The target was an oxidoreductase molybdopterin-binding domain-containing protein from Alicyclobacillaceae, possibly a single domain of it: MAKDAFQVVIRGLVTHEFDLEYSDFTSGKLGPHLEVTPIVPAFTGKATPISSLLEIIQPSVDYTHAVFHASDDFQAVLPKNELYSALLLFQQEDKPLKKGFPVRLLVPDGHSDCLNVKSVVKIEFIKTTAQQPAEFGFKNTVSPEEL

The starting design was a 94-residue helical minibinder: SREMRIIRKVLEKLKNGERLPVAQTVRLAEYFGENPGSPDVTPDAIRKVIRLLEYNMKVLKERIKKLGEDESDHYKDFLEFLKRKKKELEKLLQ

Backbone model:
Amino acid sequence: MAKDAFQVVIRGLVTHEFDLEYSDFTSGKLGPHLEVTPIVPAFTGKATPISSLLEIIQPSVDYTHAVFHASDDFQAVLPKNELYSALLLFQQEDKPLKKGFPVRLLVPDGHSDCLNVKSVVKIEFIKTTAQQPAEFGFKNTVSPEEL
Amino acid sequence: SREMRIIRKVLEKLKNGERLPVAQTVRLAEYFGENPGSPDVTPDAIRKVIRLLEYNMKVLKERIKKLGEDESDHYKDFLEFLKRKKKELEKLLQ
Repeated sequence: MAKDAFQVVIRGLVTHEFDLEYSDFTSGKLGPHLEVTPIVPAFTGKATPISSLLEIIQPSVDYTHAVFHASDDFQAVLPKNELYSALLLFQQEDKPLKKGFPVRLLVPDGHSDCLNVKSVVKIEFIKTTAQQPAEFGFKNTVSPEEL
Repeated sequence: SREMRIIRKVLEKLKNGERLPVAQTVRLAEYFGENPGSPDVTPDAIRKVIRLLEYNMKVLKERIKKLGEDESDHYKDFLEFLKRKKKELEKLLQ
């Protein structure tokens, strides 16, 4: 699955799992396309709003966060209330992304550019504490006592 | 506040010497920078978070060395983010 084919998988607290392909994004089945530059000036191309995607996916009412998994072990975790302004950039110059393939998460109101995770391959809907704010990083766990 | 409940749980983990994922280390660093007058923001707590930041930067540097140019951009951006947070915390000790 690495970089051979365009695929974004939807998993977790959802009634139906989806394996999204490039044609799902370009066809408008996931909602209207947006040009990103007016919203996020540092970027160009077309995106699908997460808010439109959520209407199609309809995650379980109990979910609190979505995890955007990159093709490496990097990820962003967004709380439900921060999802509605987020975008999935999928196209530049009428072609799939060269960098950030298959899609790039854009969080216009995010507290850090690190939330704009490239090469998102999986979106996972989870339940954790509803008050947990947006997070990003890689998986690593350590205590000060180990150092 | 709801955010304060999360922070207090993570602070308790830090005090108890529990393992923290890097995201919780970052959360503490942000909280300390935003609330330097809080009773929870002690020199000992700050030094613990600095050590955690330094370790995570070491891990990121090792990951960057192993990855190709196209696969390391996340780690490079995050490394710079962690460097900034460490500098901010060091100022609190000065």

The site on the target consisted largely of loops and strands. It included Asp72 and Phe74, the segment from His111 to Lys118, and the C-terminal stretch from Gln131 to Leu147, which holds a short strand and a turn of helix. All structures and outcomes here reflect how a prediction model saw the interface, and none was measured in a lab.

## Leu52Asp

The Leu52Asp mutation, in binder helix 3, left the predicted hold on the target neither tighter nor looser. It replaced a hydrophobic side chain with a negative charge, but neither version could be placed reliably on the target, so there were no contacts to compare. The starting design remained the current lead.

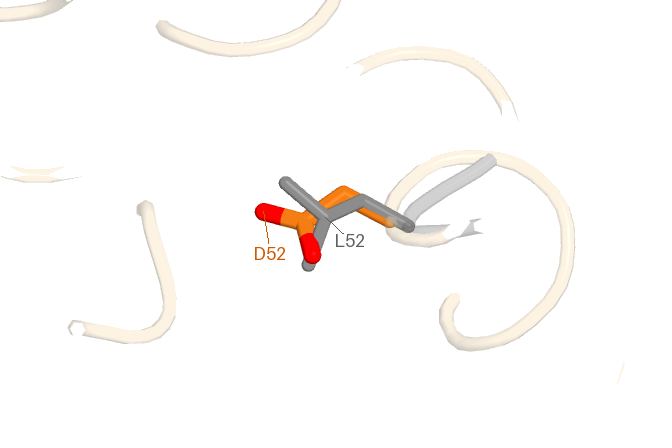
Leu52Asp is shown with the old binder laid onto the new pose, the old side chain gray and the new one orange; target residues, blue in close-ups, are too distant to appear. Here and below, any dashes link polar atoms that lie close in one sampled model; the text follows the consensus of the predictions, so the two can differ.

## Phe78Ile

Introducing Phe78Ile into helix 4 left predicted binding about the same. The isoleucine rested against target Phe74 and Cys114, whereas the starting design had no dependable placement. A branched hydrophobic residue suits such neighbours, but these contacts brought no clear advantage and the mutation was not kept.

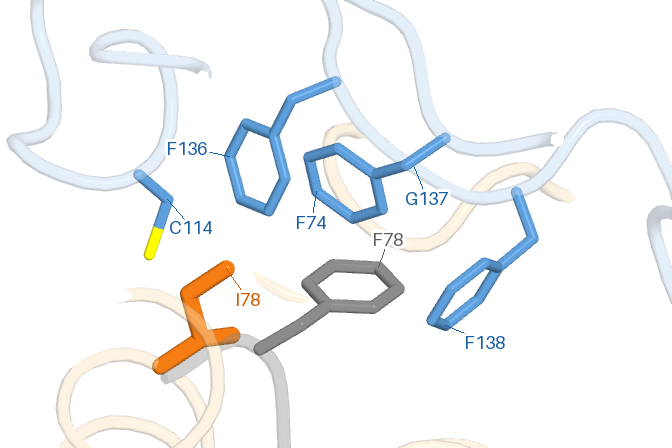
Phe78Ile is shown with target Phe74, Cys114, Phe136, Gly137 and Phe138.

## Arg51Phe

The Arg51Phe variant was predicted to engage the target less strongly than the current lead did. It put an aromatic ring in place of a flexible, positive side chain in helix 3. Both poses were uncertain, so contacts could not explain the decline, and Arg51 stayed.

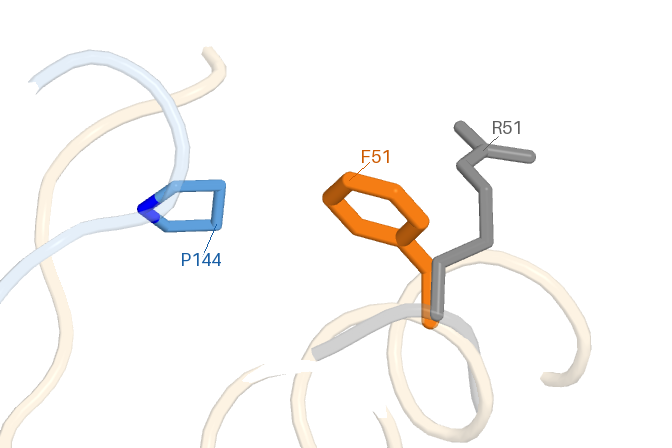
Arg51Phe is shown near target Pro144, with the old binder laid onto the new pose.

## Tyr75Leu

With Tyr75Leu, in helix 4, the modelled hold on the target became tighter. The previously ill-defined complex settled into a pose in which Leu75 lay against target Asp72 and Phe74 and made a backbone hydrogen bond to Asp72. That bond needs no particular side chain, so the smaller leucine may simply have let the helix sit closer than tyrosine did. This variant became the current lead.

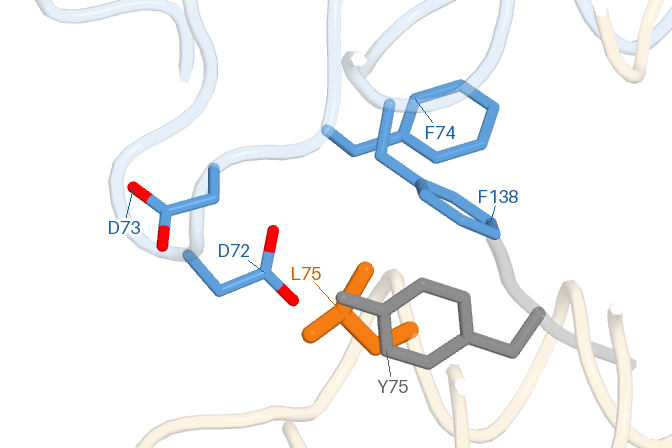
Tyr75Leu is shown with target Asp72, Asp73, Phe74 and Phe138.

## Phe81Lys

Introducing Phe81Lys into helix 4 lowered predicted binding sharply. In the current lead, Phe81 leaned on target Cys114; with lysine, the binder could no longer be positioned reliably. Losing the ring and bringing a charge to a nonpolar contact probably both cost something. Phe81 was retained.

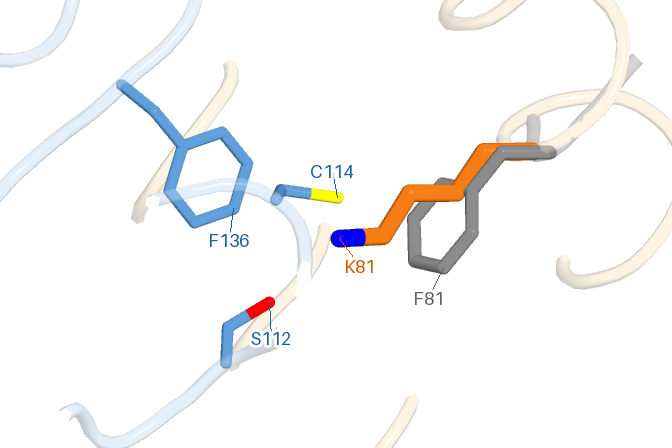
Phe81Lys is shown with target Ser112, Cys114 and Phe136, the variant laid onto the earlier design's pose.

## Pro21Tyr

The Pro21Tyr variant engaged the target far less strongly in the prediction than the current lead did. Pro21, in the loop before helix 2, had only grazed target Glu135, Asn140 and Thr141, yet replacing it left the pose uncertain. Such light contacts hardly explained the loss. Proline may have held the loop in shape, or tyrosine may have been too bulky. The mutation was dropped.

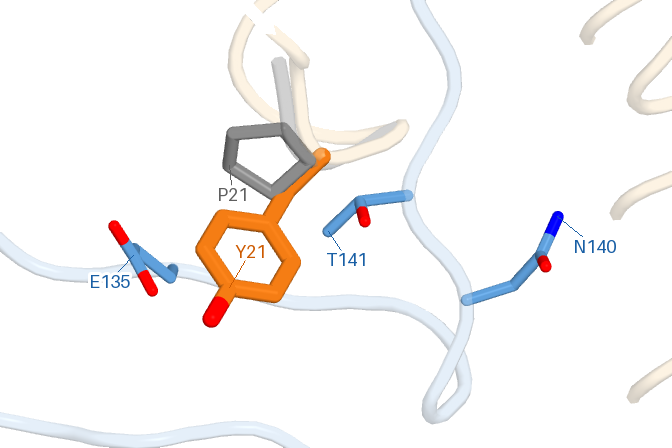
Pro21Tyr is shown with target Glu135, Asn140 and Thr141.

## Ser72Lys

Ser72Lys, in helix 4, made the computed hold looser. Binder Ser72 had been in marginal contact with target Asp72, and the lysine variant lacked a well-defined pose despite offering an opposite charge. A small polar residue may have better suited the start of this helix, though the contacts did not settle the question. Serine stayed.

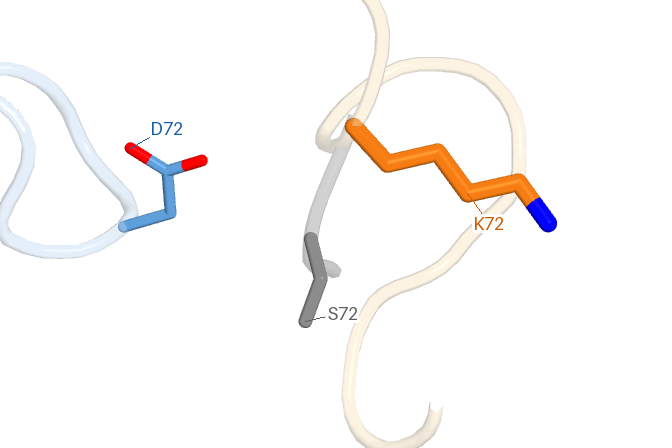
Binder mutation Ser72Lys is shown beside target Asp72.

## Glu71Val

Introducing Glu71Val into the loop before helix 4 left expected binding essentially intact. Glutamate had brushed target Asp72, and valine made similarly faint contact with target Lys3 and Asp72. This peripheral position seemed to care little about the loss of charge, and the current lead was unchanged.

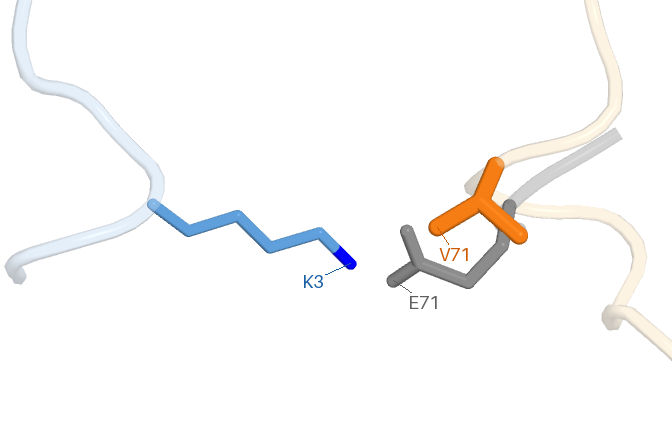
Glu71Val is shown with target Lys3.

## Phe78Gly

The Phe78Gly variant was predicted to bind far more weakly than the current lead. In that design, Phe78 reached from helix 4 into a patch formed by target Phe74, Cys114, Phe136 and Phe138. Glycine gave no trustworthy pose, probably because it left the patch uncovered and made the helix more flexible. Isoleucine's earlier neutral result was compatible with a need for hydrophobic bulk, although it came from the poorly placed starting design. Phe78 was kept.

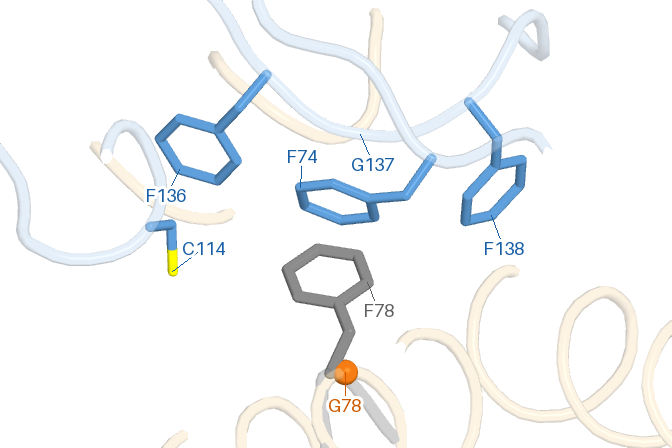
Phe78Gly is shown with target Phe74, Cys114, Phe136, Gly137 and Phe138, the variant laid onto the earlier design's pose.

## Gln24Leu

With Gln24Leu, in helix 2, the predicted hold loosened. Gln24 had hydrogen-bonded to target Glu135, whereas leucine merely skimmed target Pro133. Elsewhere, binder Gly17 gained a backbone hydrogen bond to target Ser143 and binder Pro21 settled against Glu135, but binder His74 lost its hydrogen bond to the backbone of target Lys118. The lost polar contacts apparently outweighed the gains, and Gln24 stayed.

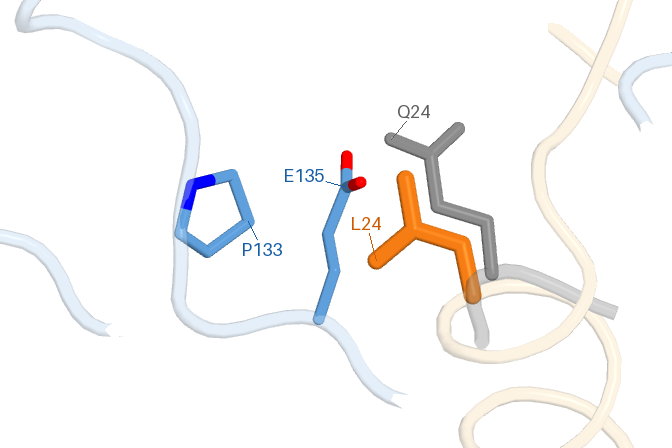
Gln24Leu is shown with target Pro133 and Glu135.

## Arg19Ile

Introducing Arg19Ile into the loop before helix 2 lowered modelled binding. Arginine had hydrogen-bonded to target Thr141, lain along Val142 and Glu146, and formed a salt bridge with that glutamate. The isoleucine variant had no reliable placement, plausibly because a short nonpolar side chain could supply neither the reach nor the charge. It was not carried forward.

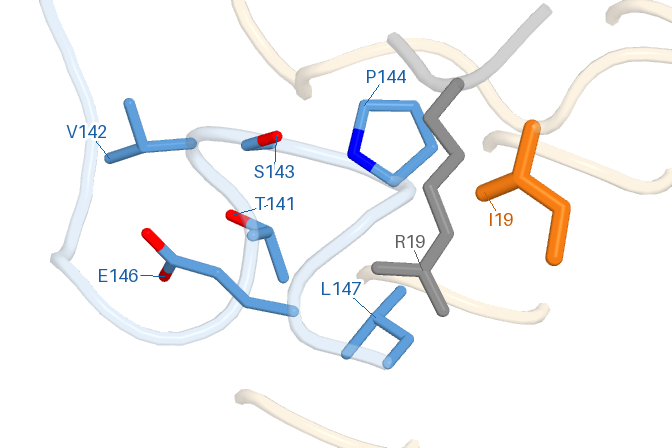
Arg19Ile is shown with target Thr141, Val142, Ser143, Pro144, Glu146 and Leu147.

## Asp77Gln

The Asp77Gln variant was computed to engage the target much less strongly than the current lead did. Asp77, in helix 4, had formed a salt bridge with target Lys118, and with glutamine the pose became uncertain. Glutamine can hydrogen-bond but is neutral and longer, which suggested that a well-placed negative charge mattered here. Asp77 was retained.

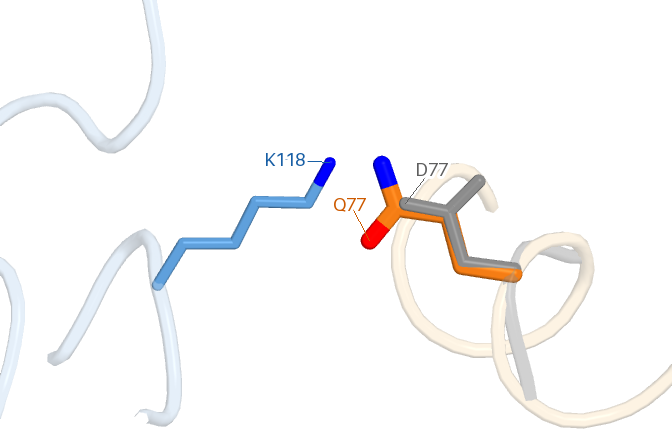
Asp77Gln is shown with target Lys118, the variant laid onto the earlier design's pose.

## His74Asn

His74Asn, in helix 4, made the predicted hold far tighter. Histidine had contacted target Phe74, Val117 and Lys118, with a backbone hydrogen bond to Asp72 and a hydrogen bond to the backbone of Lys118. Asparagine preserved all of this except the Val117 contact, and added packing and further hydrogen bonding with Asp72. Its compact amide seemed a better fit between these polar partners than the histidine ring.

Contacts also appeared elsewhere: binder Arg2 met target Gln131, binder Arg27 met target Glu135, and binder Asp73 met target Lys118. The whole binder may therefore have seated more closely. This variant, still carrying Tyr75Leu, became the current lead.

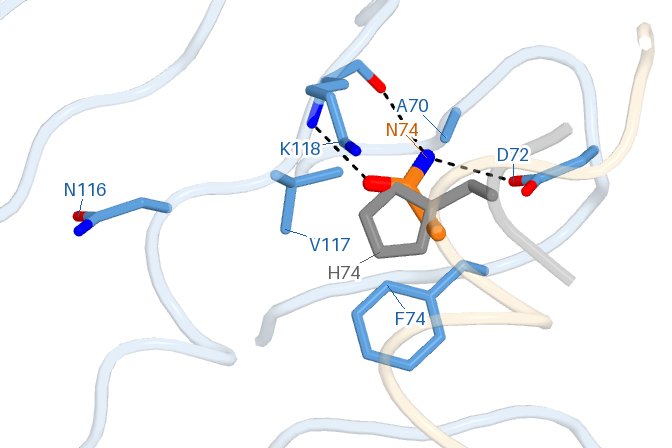
His74Asn is shown with target Ala70, Asp72, Phe74, Asn116, Val117 and Lys118.

## Val59Thr

Introducing Val59Thr into helix 3 left predicted binding about where it was. Threonine, similar in shape to valine, kept the contacts with target Phe138 and Asn140 and added a hydrogen bond to Asn140. That bond may only have repaid the cost of stripping water from the hydroxyl. Val59 stayed.

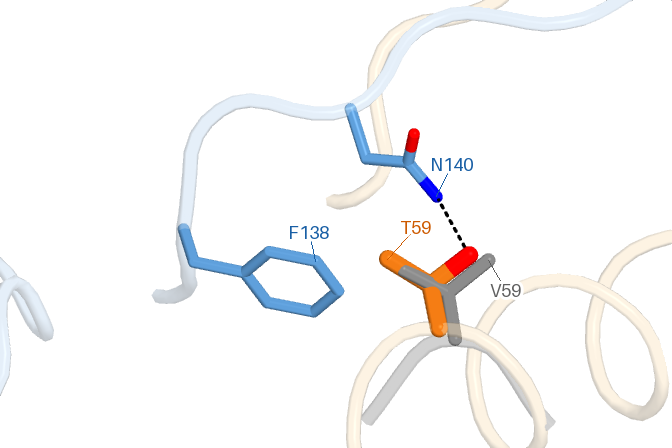
Val59Thr is shown with target Phe138 and Asn140.

## Arg27Ser

The Arg27Ser variant was expected to engage the target about as strongly as the current lead did. Arg27, in helix 2, had rested on target Pro133 and Glu135 and formed a salt bridge with the latter, while serine made no persistent contact. The contacts did not explain this tolerance, though salt bridges open to solvent often contribute little. The mutation was not adopted.

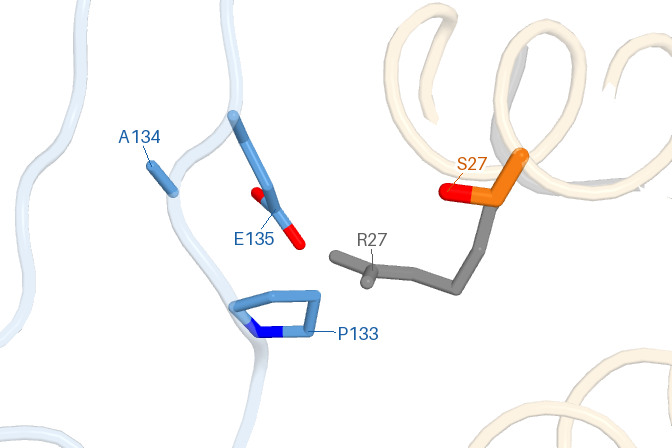
Arg27Ser is shown with target Pro133, Ala134 and Glu135.

## The best design and what the predictions favored

The best design overall was His74Asn/Tyr75Leu, which ranked far above the start in predicted binding: SREMRIIRKVLEKLKNGERLPVAQTVRLAEYFGENPGSPDVTPDAIRKVIRLLEYNMKVLKERIKKLGEDESDNLKDFLEFLKRKKKELEKLLQ

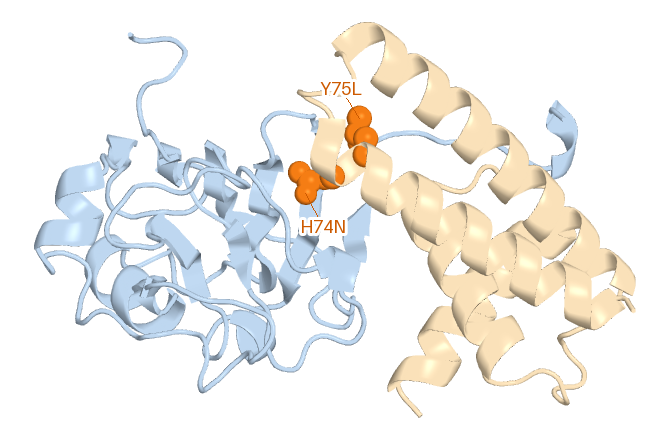
The final complex is shown with the target pale blue, the binder pale orange and the His74Asn/Tyr75Leu side chains as orange spheres.

The predictions favored an interface centred on binder helix 4. They preferred a compact amide at position 74, linking target Asp72 to the backbone of Lys118, and leucine over tyrosine at 75. They also favored an acidic residue at 77 facing target Lys118, and hydrophobic bulk at 78 and 81 over the patch of target Phe74, Cys114, Phe136 and Phe138.

Along the target's C-terminal stretch, the preferred binder residues were arginine at 19 for target Glu146, proline at 21 and glutamine over leucine at 24. In the final model, binder Leu20 and Val22 also paired backbone to backbone with target Val142 and Asn140, respectively.

The changes to avoid, by these predictions, were lysine at binder position 72 or 81, glycine at 78, an aromatic ring at 21 or 51, and loss of the charge at 19 or 77. Positions 27, 59 and 71 tolerated the mutations tried, so gaining or losing a polar contact was not by itself a guide to predicted binding.